The target is an anti-sigma factor antagonist from Clostridia: MLNIEKITEDGVLTVLLDGKLDTGTTPELSAAVENDAETAEKIIIDMENLKYISSAGLRLLLSLHKKMMPKEGLIIKNVNETNMEIFEFTGFADILNIE

The starting design is a 94-residue minibinder: REELIKFLEEIAKEYPLFDEELLNLFKEALKEIPSIKIAVKYLSKSEPYLIIRIVYESKKGEVDLGGGFDLEDEAEVEDFKEFLREVLEEYRNQ

Predicted structure:
């Protein structure tokens, strides 16, 4: 289950995630941000309420990271202990901009 | 190598969704990709996630892949099987 809230202001897309970003829910996030990501200068993903991210979610974050590289970038915020351990073990902590 | 497979066999005893097919995919990767390094981490009983990092040498350079799945979610396990099949296919077709 994933709940997605979007806030757009001054070219910055902020996405608030609540639940799990996994094989079943990653398509929902991909669809939700597809058009906004084309026009945004910066994307902020707020993971404060995200319990878990799996391979599927990691692949989408990497895709968004690459898409935003020529712009203001992708920023990941409020990562919990479990997801930070996932990022570190998988090497994504070295790639993603995590605040 | 032997330690990794023994660890995964223990996971399979406790988590039935980690089946023989998935175990064999790990064995195939270790056997068919000589440079491969696979690291795995089991988080906890309350968060039964298996986290994986795979590194190997291909004709196009070093491949470094990270992932993970919920040991108690069938869709997650099946997605990871497809991930391993793709790794094997990419290596075989290089």
């Amino acid at each position: 289950m994933l709940n997605i809230e979007k806030i757009t202001e001054d070219g910055v897309l902020t996405v608030l995630l609540d639940g799990k970003l996994d094989t079943g829910t990653t398509p929902e996030l991909s669809a939700a941000v597809e058009n906004d990501a084309e026009t945004a200068e910066k994307i902020i993903i707020d993971m404060e309420n995200l319990k878990y991210i799996s391979s599927a979610g990691l692949r989408l974050l990497l895709s968004l990271h690459k898409k935003m590289m020529p712009k203001e970038g992708l920023i990941i915020k409020n990562v919990n202990e479990t997801n930070m351990e996932i990022f570190e073990f998988t090497g994504f902590a070295d790639i993603l901009n995590i605040e | 190598r032997e330690e990794l497979i023994k660890f995964l066999e223990e996971i399979a005893k406790e988590y039935p969704l980690f089946d023989e097919e998935l175990l064999n995919l790990f064995k195939e990767a270790l056997k068919e990709i000589p440079s491969i390094k696979i690291a795995v981490k089991y988080l906890s009983k309350s968060e039964p996630y298996l986290i994986i990092r795979i590194v190997y040498e291909s004709k196009k350079g070093e491949v470094d892949l990270g992932g993970g799945f919920d040991l108690e979610d069938e869709a997650e396990v099946e997605d990871f099987k497809e991930f391993l099949r793709e790794v094997l296919e990419e290596y075989r077709n290089q």

The site includes target loop residues D22, T23, Y52 and S54, and helical residues S55, R59, T82, E85, I86, F89 and T90. The binder meets it with three strands, nearby loops and its third helix. All structures and effects on binding here come from prediction, not laboratory tests.

Each step changes the reference, the best binder so far, beginning with the starting design.

## Step 1: D70 and E76

Binder D70 hydrogen-bonds through its backbone to target Y52. Binder E76, on helix 3, bonds to target T23, Y52 and S54, near the negative D22. How do D70->I and E76->Q together affect affinity?

Predicted affinity falls sharply, and no reliable complex emerges. Losing two carboxylates may undo this polar contact, though neither change can be blamed individually.

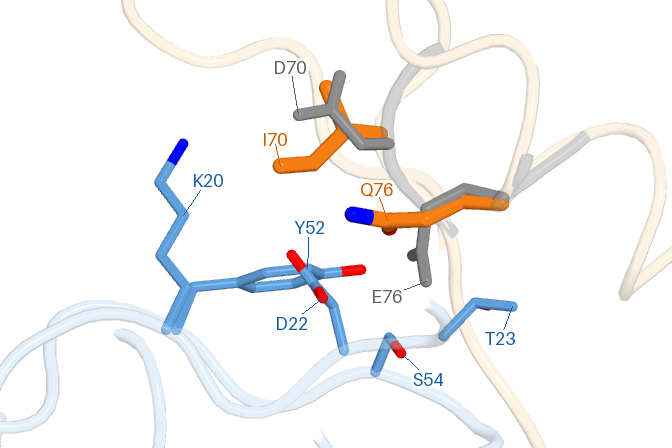
D70->I and E76->Q overlaid on the earlier pose near target K20, D22, T23, Y52 and S54, with old side chains gray, new ones orange and target residues blue. The close-ups each come from a single predicted structure, whose polar contacts are dashed; the text follows the consensus of the predictions, so the two can differ.

## Step 2: I51

Binder I51, on strand 2, rests against target I86 and F89. Would I51->L tighten or loosen the grip?

It is predicted to tighten it, and L51 enters the reference. Leucine touches the same pair, perhaps fitting this hydrophobic patch better with its different branching. Elsewhere, binder S44 gains hydrogen bonds to target E85, while bonds to target T82 and Y52 disappear.

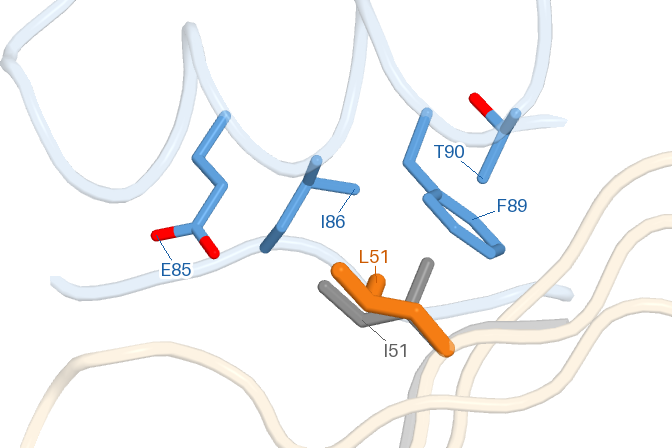
I51->L beside target E85, I86, F89 and T90.

## Step 3: Y49

Binder Y49, also on strand 2, contacts target Y52, S54 and I86 and hydrogen-bonds to the target's I53 backbone. Does Y49->E leave binding unchanged?

No, predicted binding drops steeply. Glutamate keeps only the Y52 contact. A charged chain probably cannot replace a broad ring on this partly nonpolar surface.

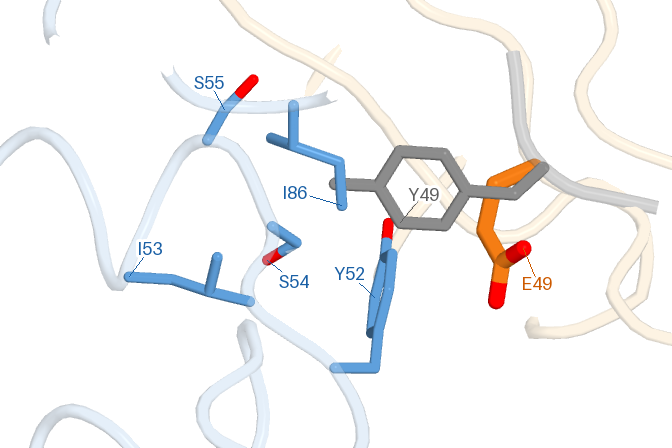
Y49->E with target Y52, I53, S54, S55 and I86.

## Step 4: E76 and D79

Binder E76 now bonds to target T23 and S54. Its helix neighbor D79 touches T23 and forms a salt bridge with target R59. Are E76->K and D79->E together likely to be harmful?

Yes, the prediction is much worse, with no dependable placement of the binder. Charge reversal at 76 is a plausible cause, but the longer acid at 79 could contribute.

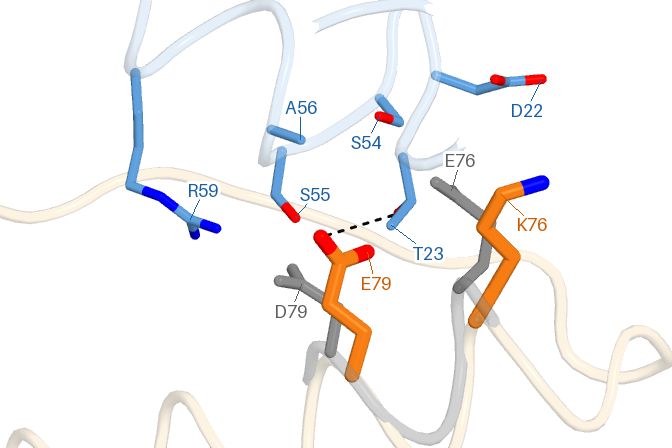
E76->K and D79->E near target D22, T23, S54, S55, A56 and R59.

## Step 5: E76

Binder E76 makes its bonds to target T23 and S54 despite the like charge of nearby D22. Assume E76->H is introduced. Is binding predicted to drop?

Yes, it is predicted to drop heavily. Histidine leans on target Y52 but makes none of those bonds. They apparently matter more than relief from repulsion.

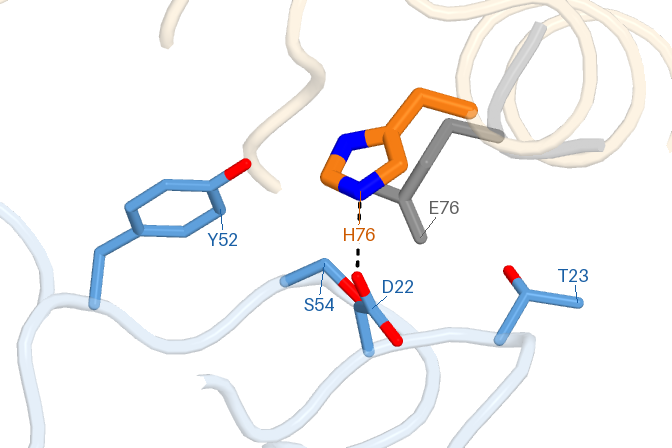
E76->H among target D22, T23, Y52 and S54.

## Step 6: S44 and E47

In a binder loop, S44 hydrogen-bonds to target E85 through side chain and backbone, while E47 grazes target Y52. What would you expect S44->A with E47->T to do?

They probably weaken binding. Neither new residue holds a steady contact, and binder Y49 loses its hold on target I53 and S54. The missing serine hydroxyl may matter, but the two changes cannot be separated.

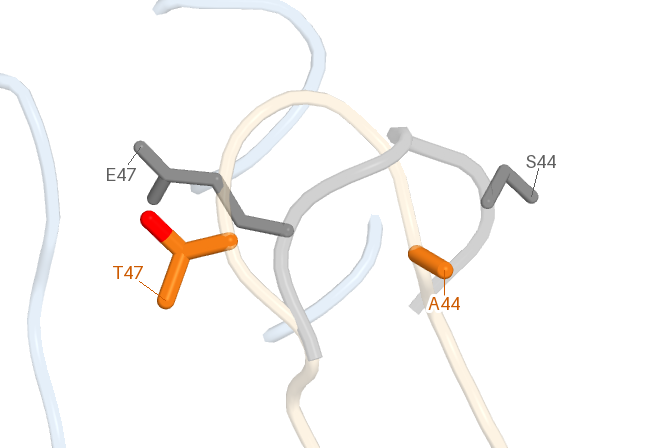
S44->A and E47->T, with the old binder overlaid on the new pose and no target residue close enough to draw.

## Step 7: L43

Binder L43, in the same loop, lies against target T82, E85 and I86. What is the effect of L43->P on affinity?

Computed affinity decreases. Proline makes no lasting contact, and binder S44 lets go of target E85. Proline's short reach and constrained backbone probably suit this loop poorly.

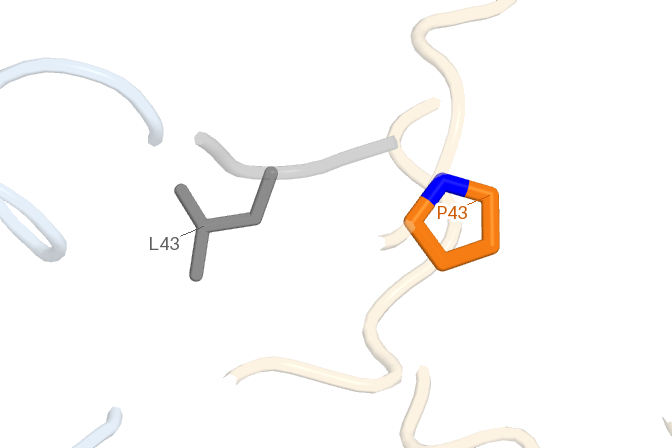
L43->P, with the old binder overlaid on the new pose and no target residue in range.

## Step 8: I52

Binder I52, on strand 2, only brushes target F89 and T90. Would I52->V strengthen or relax the hold?

The modelled hold strengthens, and V52 joins L51 in the reference. Valine is equally peripheral, so its own contacts do not explain the gain. Binder E47 and D70 recover bonds to target T82 and Y52, respectively, while binder S44 loses its bonds to E85, suggesting those are dispensable.

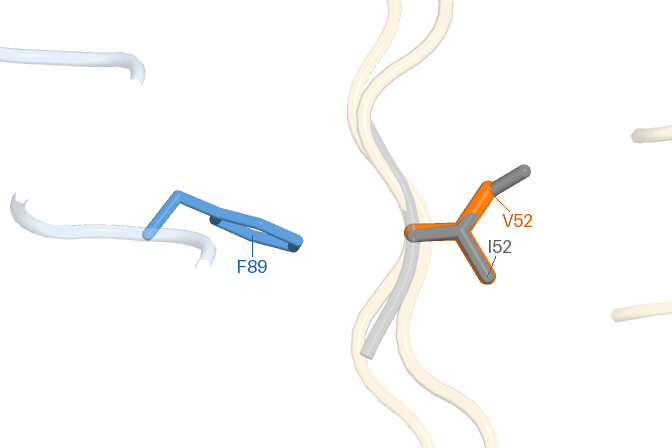
I52->V near target F89.

## Step 9: Y42

Binder Y42, on strand 1, has no consistent contact with the target. Does Y42->E leave binding as it is?

No, predicted binding goes down. Glutamate also stays clear of the target, so any effect is presumably indirect, perhaps through the strand's stability. Binder Y49 gains contacts, but E47 and D70 lose their recovered bonds.

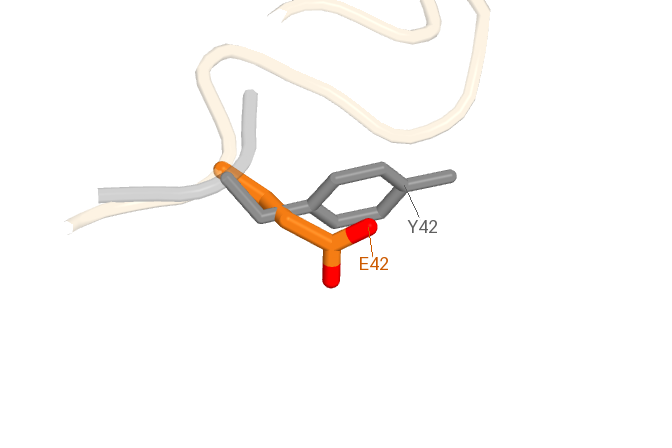
Y42->E, with no target residue near enough to show.

## Step 10: R53 and D70

Binder R53, on strand 2, lies against target F89 and T90 and bonds to the F89 backbone. Binder D70 has its backbone bond to target Y52. Is R53->K with D70->I likely to hurt binding?

Yes, a large loss is predicted. Lysine keeps F89 but loses T90, while isoleucine contacts target S54, S55 and I86. The binder shifts, and its L51 leaves I86. The new contacts may come at the expense of a better arrangement, though either change could be responsible.

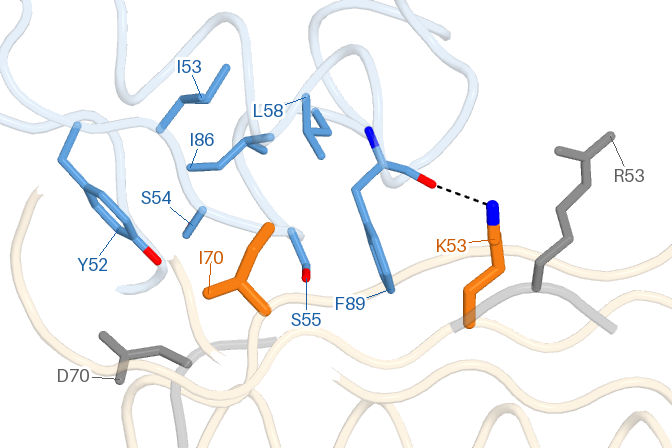
R53->K and D70->I, with the old binder overlaid on the new pose, near target Y52, I53, S54, S55, I86 and F89.

## Step 11: E76

Binder E76 currently touches target T23 and bonds to T23, Y52 and S54, with target D22 close by. Suppose E76->R is made. Is binding predicted to fall?

Yes, drastically, and no convincing complex forms. Arginine might seem a natural partner for D22, but it donates hydrogen bonds where the target's hydroxyls and T23 backbone appear to need an acceptor.

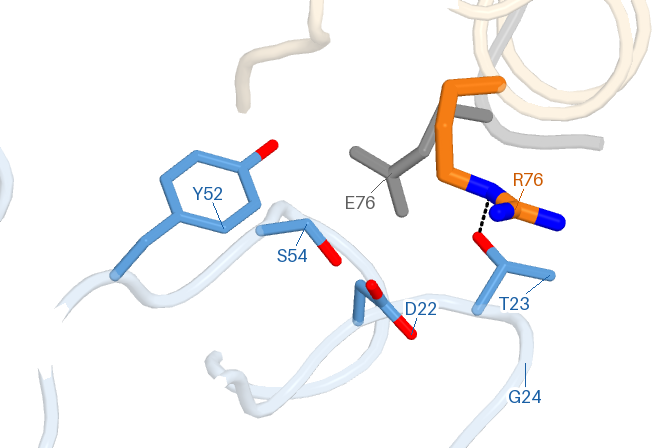
E76->R beside target D22, T23, G24, Y52 and S54.

## Step 12: K41 and E76

Binder K41, on strand 1, forms a salt bridge with target E85 and touches F89. Binder E76 bonds to target T23, Y52 and S54. What, if anything, should K41->R with E76->S do?

They are expected to weaken binding greatly, leaving the binder's position uncertain. Serine is short and uncharged, and the single changes at 76 make it the likelier cause. Arginine at 41 is not tested alone.

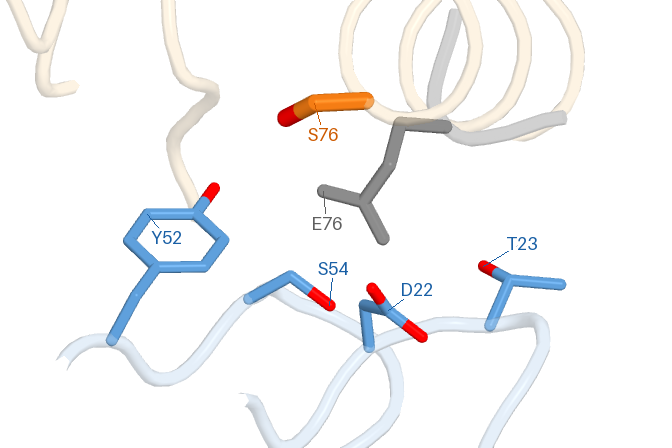
E76->S with target D22, T23, Y52 and S54.

## Step 13: L43 and F69

Binder L43 now touches only target E85, and binder F69, on strand 3, skims target Y52. How does affinity respond to L43->F with F69->Y?

Predicted affinity increases, and both changes enter the reference. F43 covers target T82, E85 and I86. Y69 rests on and hydrogen-bonds to target S55, while its backbone bonds to Y52. A broader side chain at 43 and an added hydroxyl at 69 could each help, so the credit stays with the pair.

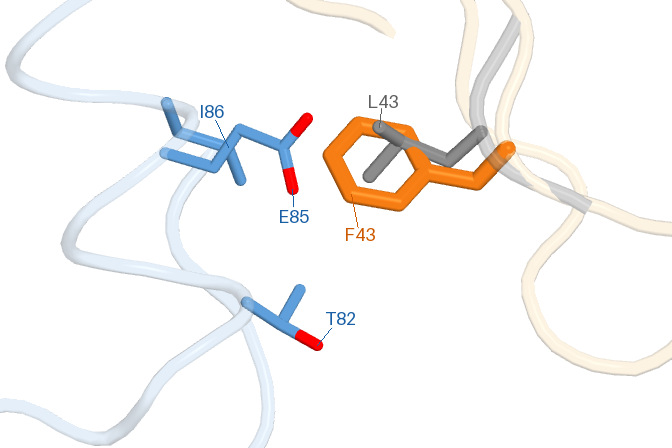
L43->F against target T82, E85 and I86.

## Step 14: Y69

Binder Y69 both touches and bonds to target S55, and its backbone bonds to target Y52. Would Y69->D tighten or loosen the grip?

It is predicted to loosen it greatly. Aspartate still bonds to S55 but loses the packing and the Y52 bond. The ring's bulk seems to provide support that a hydrogen bond alone cannot.

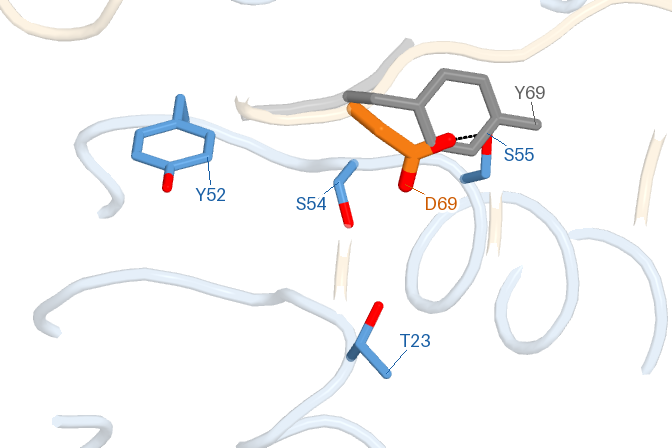
Y69->D near target T23, Y52, S54 and S55.

## Step 15: E76

Binder E76 now nestles against target D22 and T23 while bonding to T23, Y52 and S54. Does E76->D leave binding unchanged?

No, predicted binding declines, though less than with histidine or arginine. Aspartate keeps the hydrogen bonds but loses the packing on D22 and T23. The carboxylate appears to matter most, with glutamate's extra carbon improving the fit.

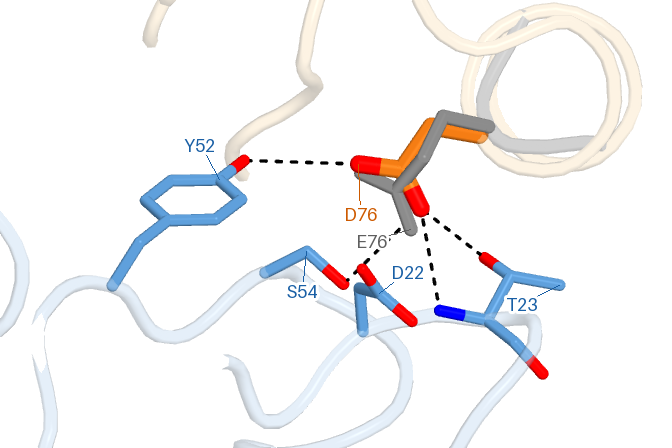
E76->D among target D22, T23, Y52 and S54.

## Step 16: G66 and D70

On binder strand 3, G66 lightly touches target T90 and F92. Binder D70 now forms a salt bridge with target K20, besides touching and bonding to Y52. Are G66->S and D70->E together likely to be harmful?

Yes, predicted binding suffers a large drop. Serine contacts T90, while glutamate keeps Y52 but loses K20 and approaches the negative D22. That trade looks unfavorable, although replacing glycine may also cost something.

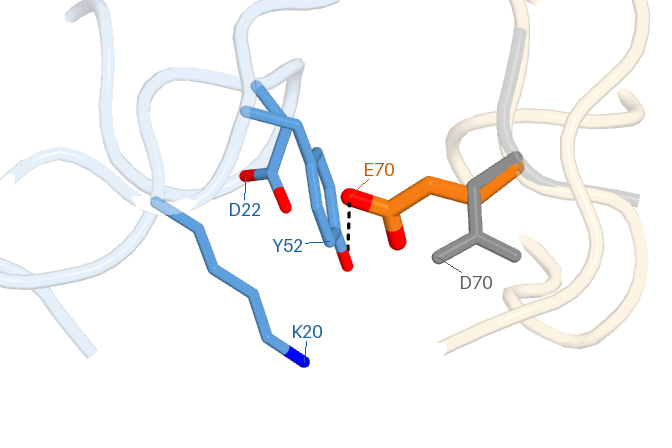
D70->E with target K20, D22 and Y52.

## What this target wants

The best design, from step 13, carries L43->F, I51->L, I52->V and F69->Y. It is predicted to bind far better than the starting design, with a confidently modelled interface.

Its sequence is: REELIKFLEEIAKEYPLFDEELLNLFKEALKEIPSIKIAVKYFSKSEPYLLVRIVYESKKGEVDLGGGYDLEDEAEVEDFKEFLREVLEEYRNQ

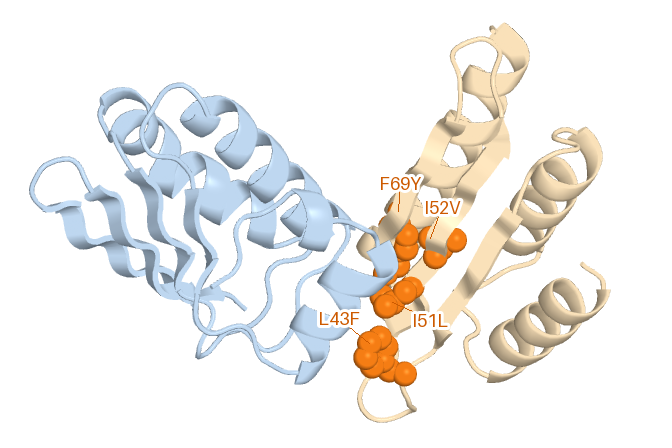
The final complex, with the target pale blue, the binder pale orange and side chains that differ from the start as orange spheres.

The predictions favor a binder that serves two kinds of surface. Around target T82, I86 and F89, they favor substantial hydrophobic or aromatic side chains: binder F43, Y49 and L51. At the edges, binder K41 pairs with target E85, and binder R53 holds the F89 backbone.

At the polar loops, they favor glutamate at binder 76 to gather hydrogen bonds from target T23, Y52 and S54. Binder Y69 and the G68 backbone engage target S55. Binder D70 and D79 pair with target K20 and R59, though neither is tested alone.

The predictions argue against replacing binder E76, even with a positive residue to complement target D22. They also disfavor proline at 43 and the acids tried in place of tyrosines 42, 49 and 69. Binder positions with little or no target contact deserve care too, with valine favored at 52 and tyrosine at 42.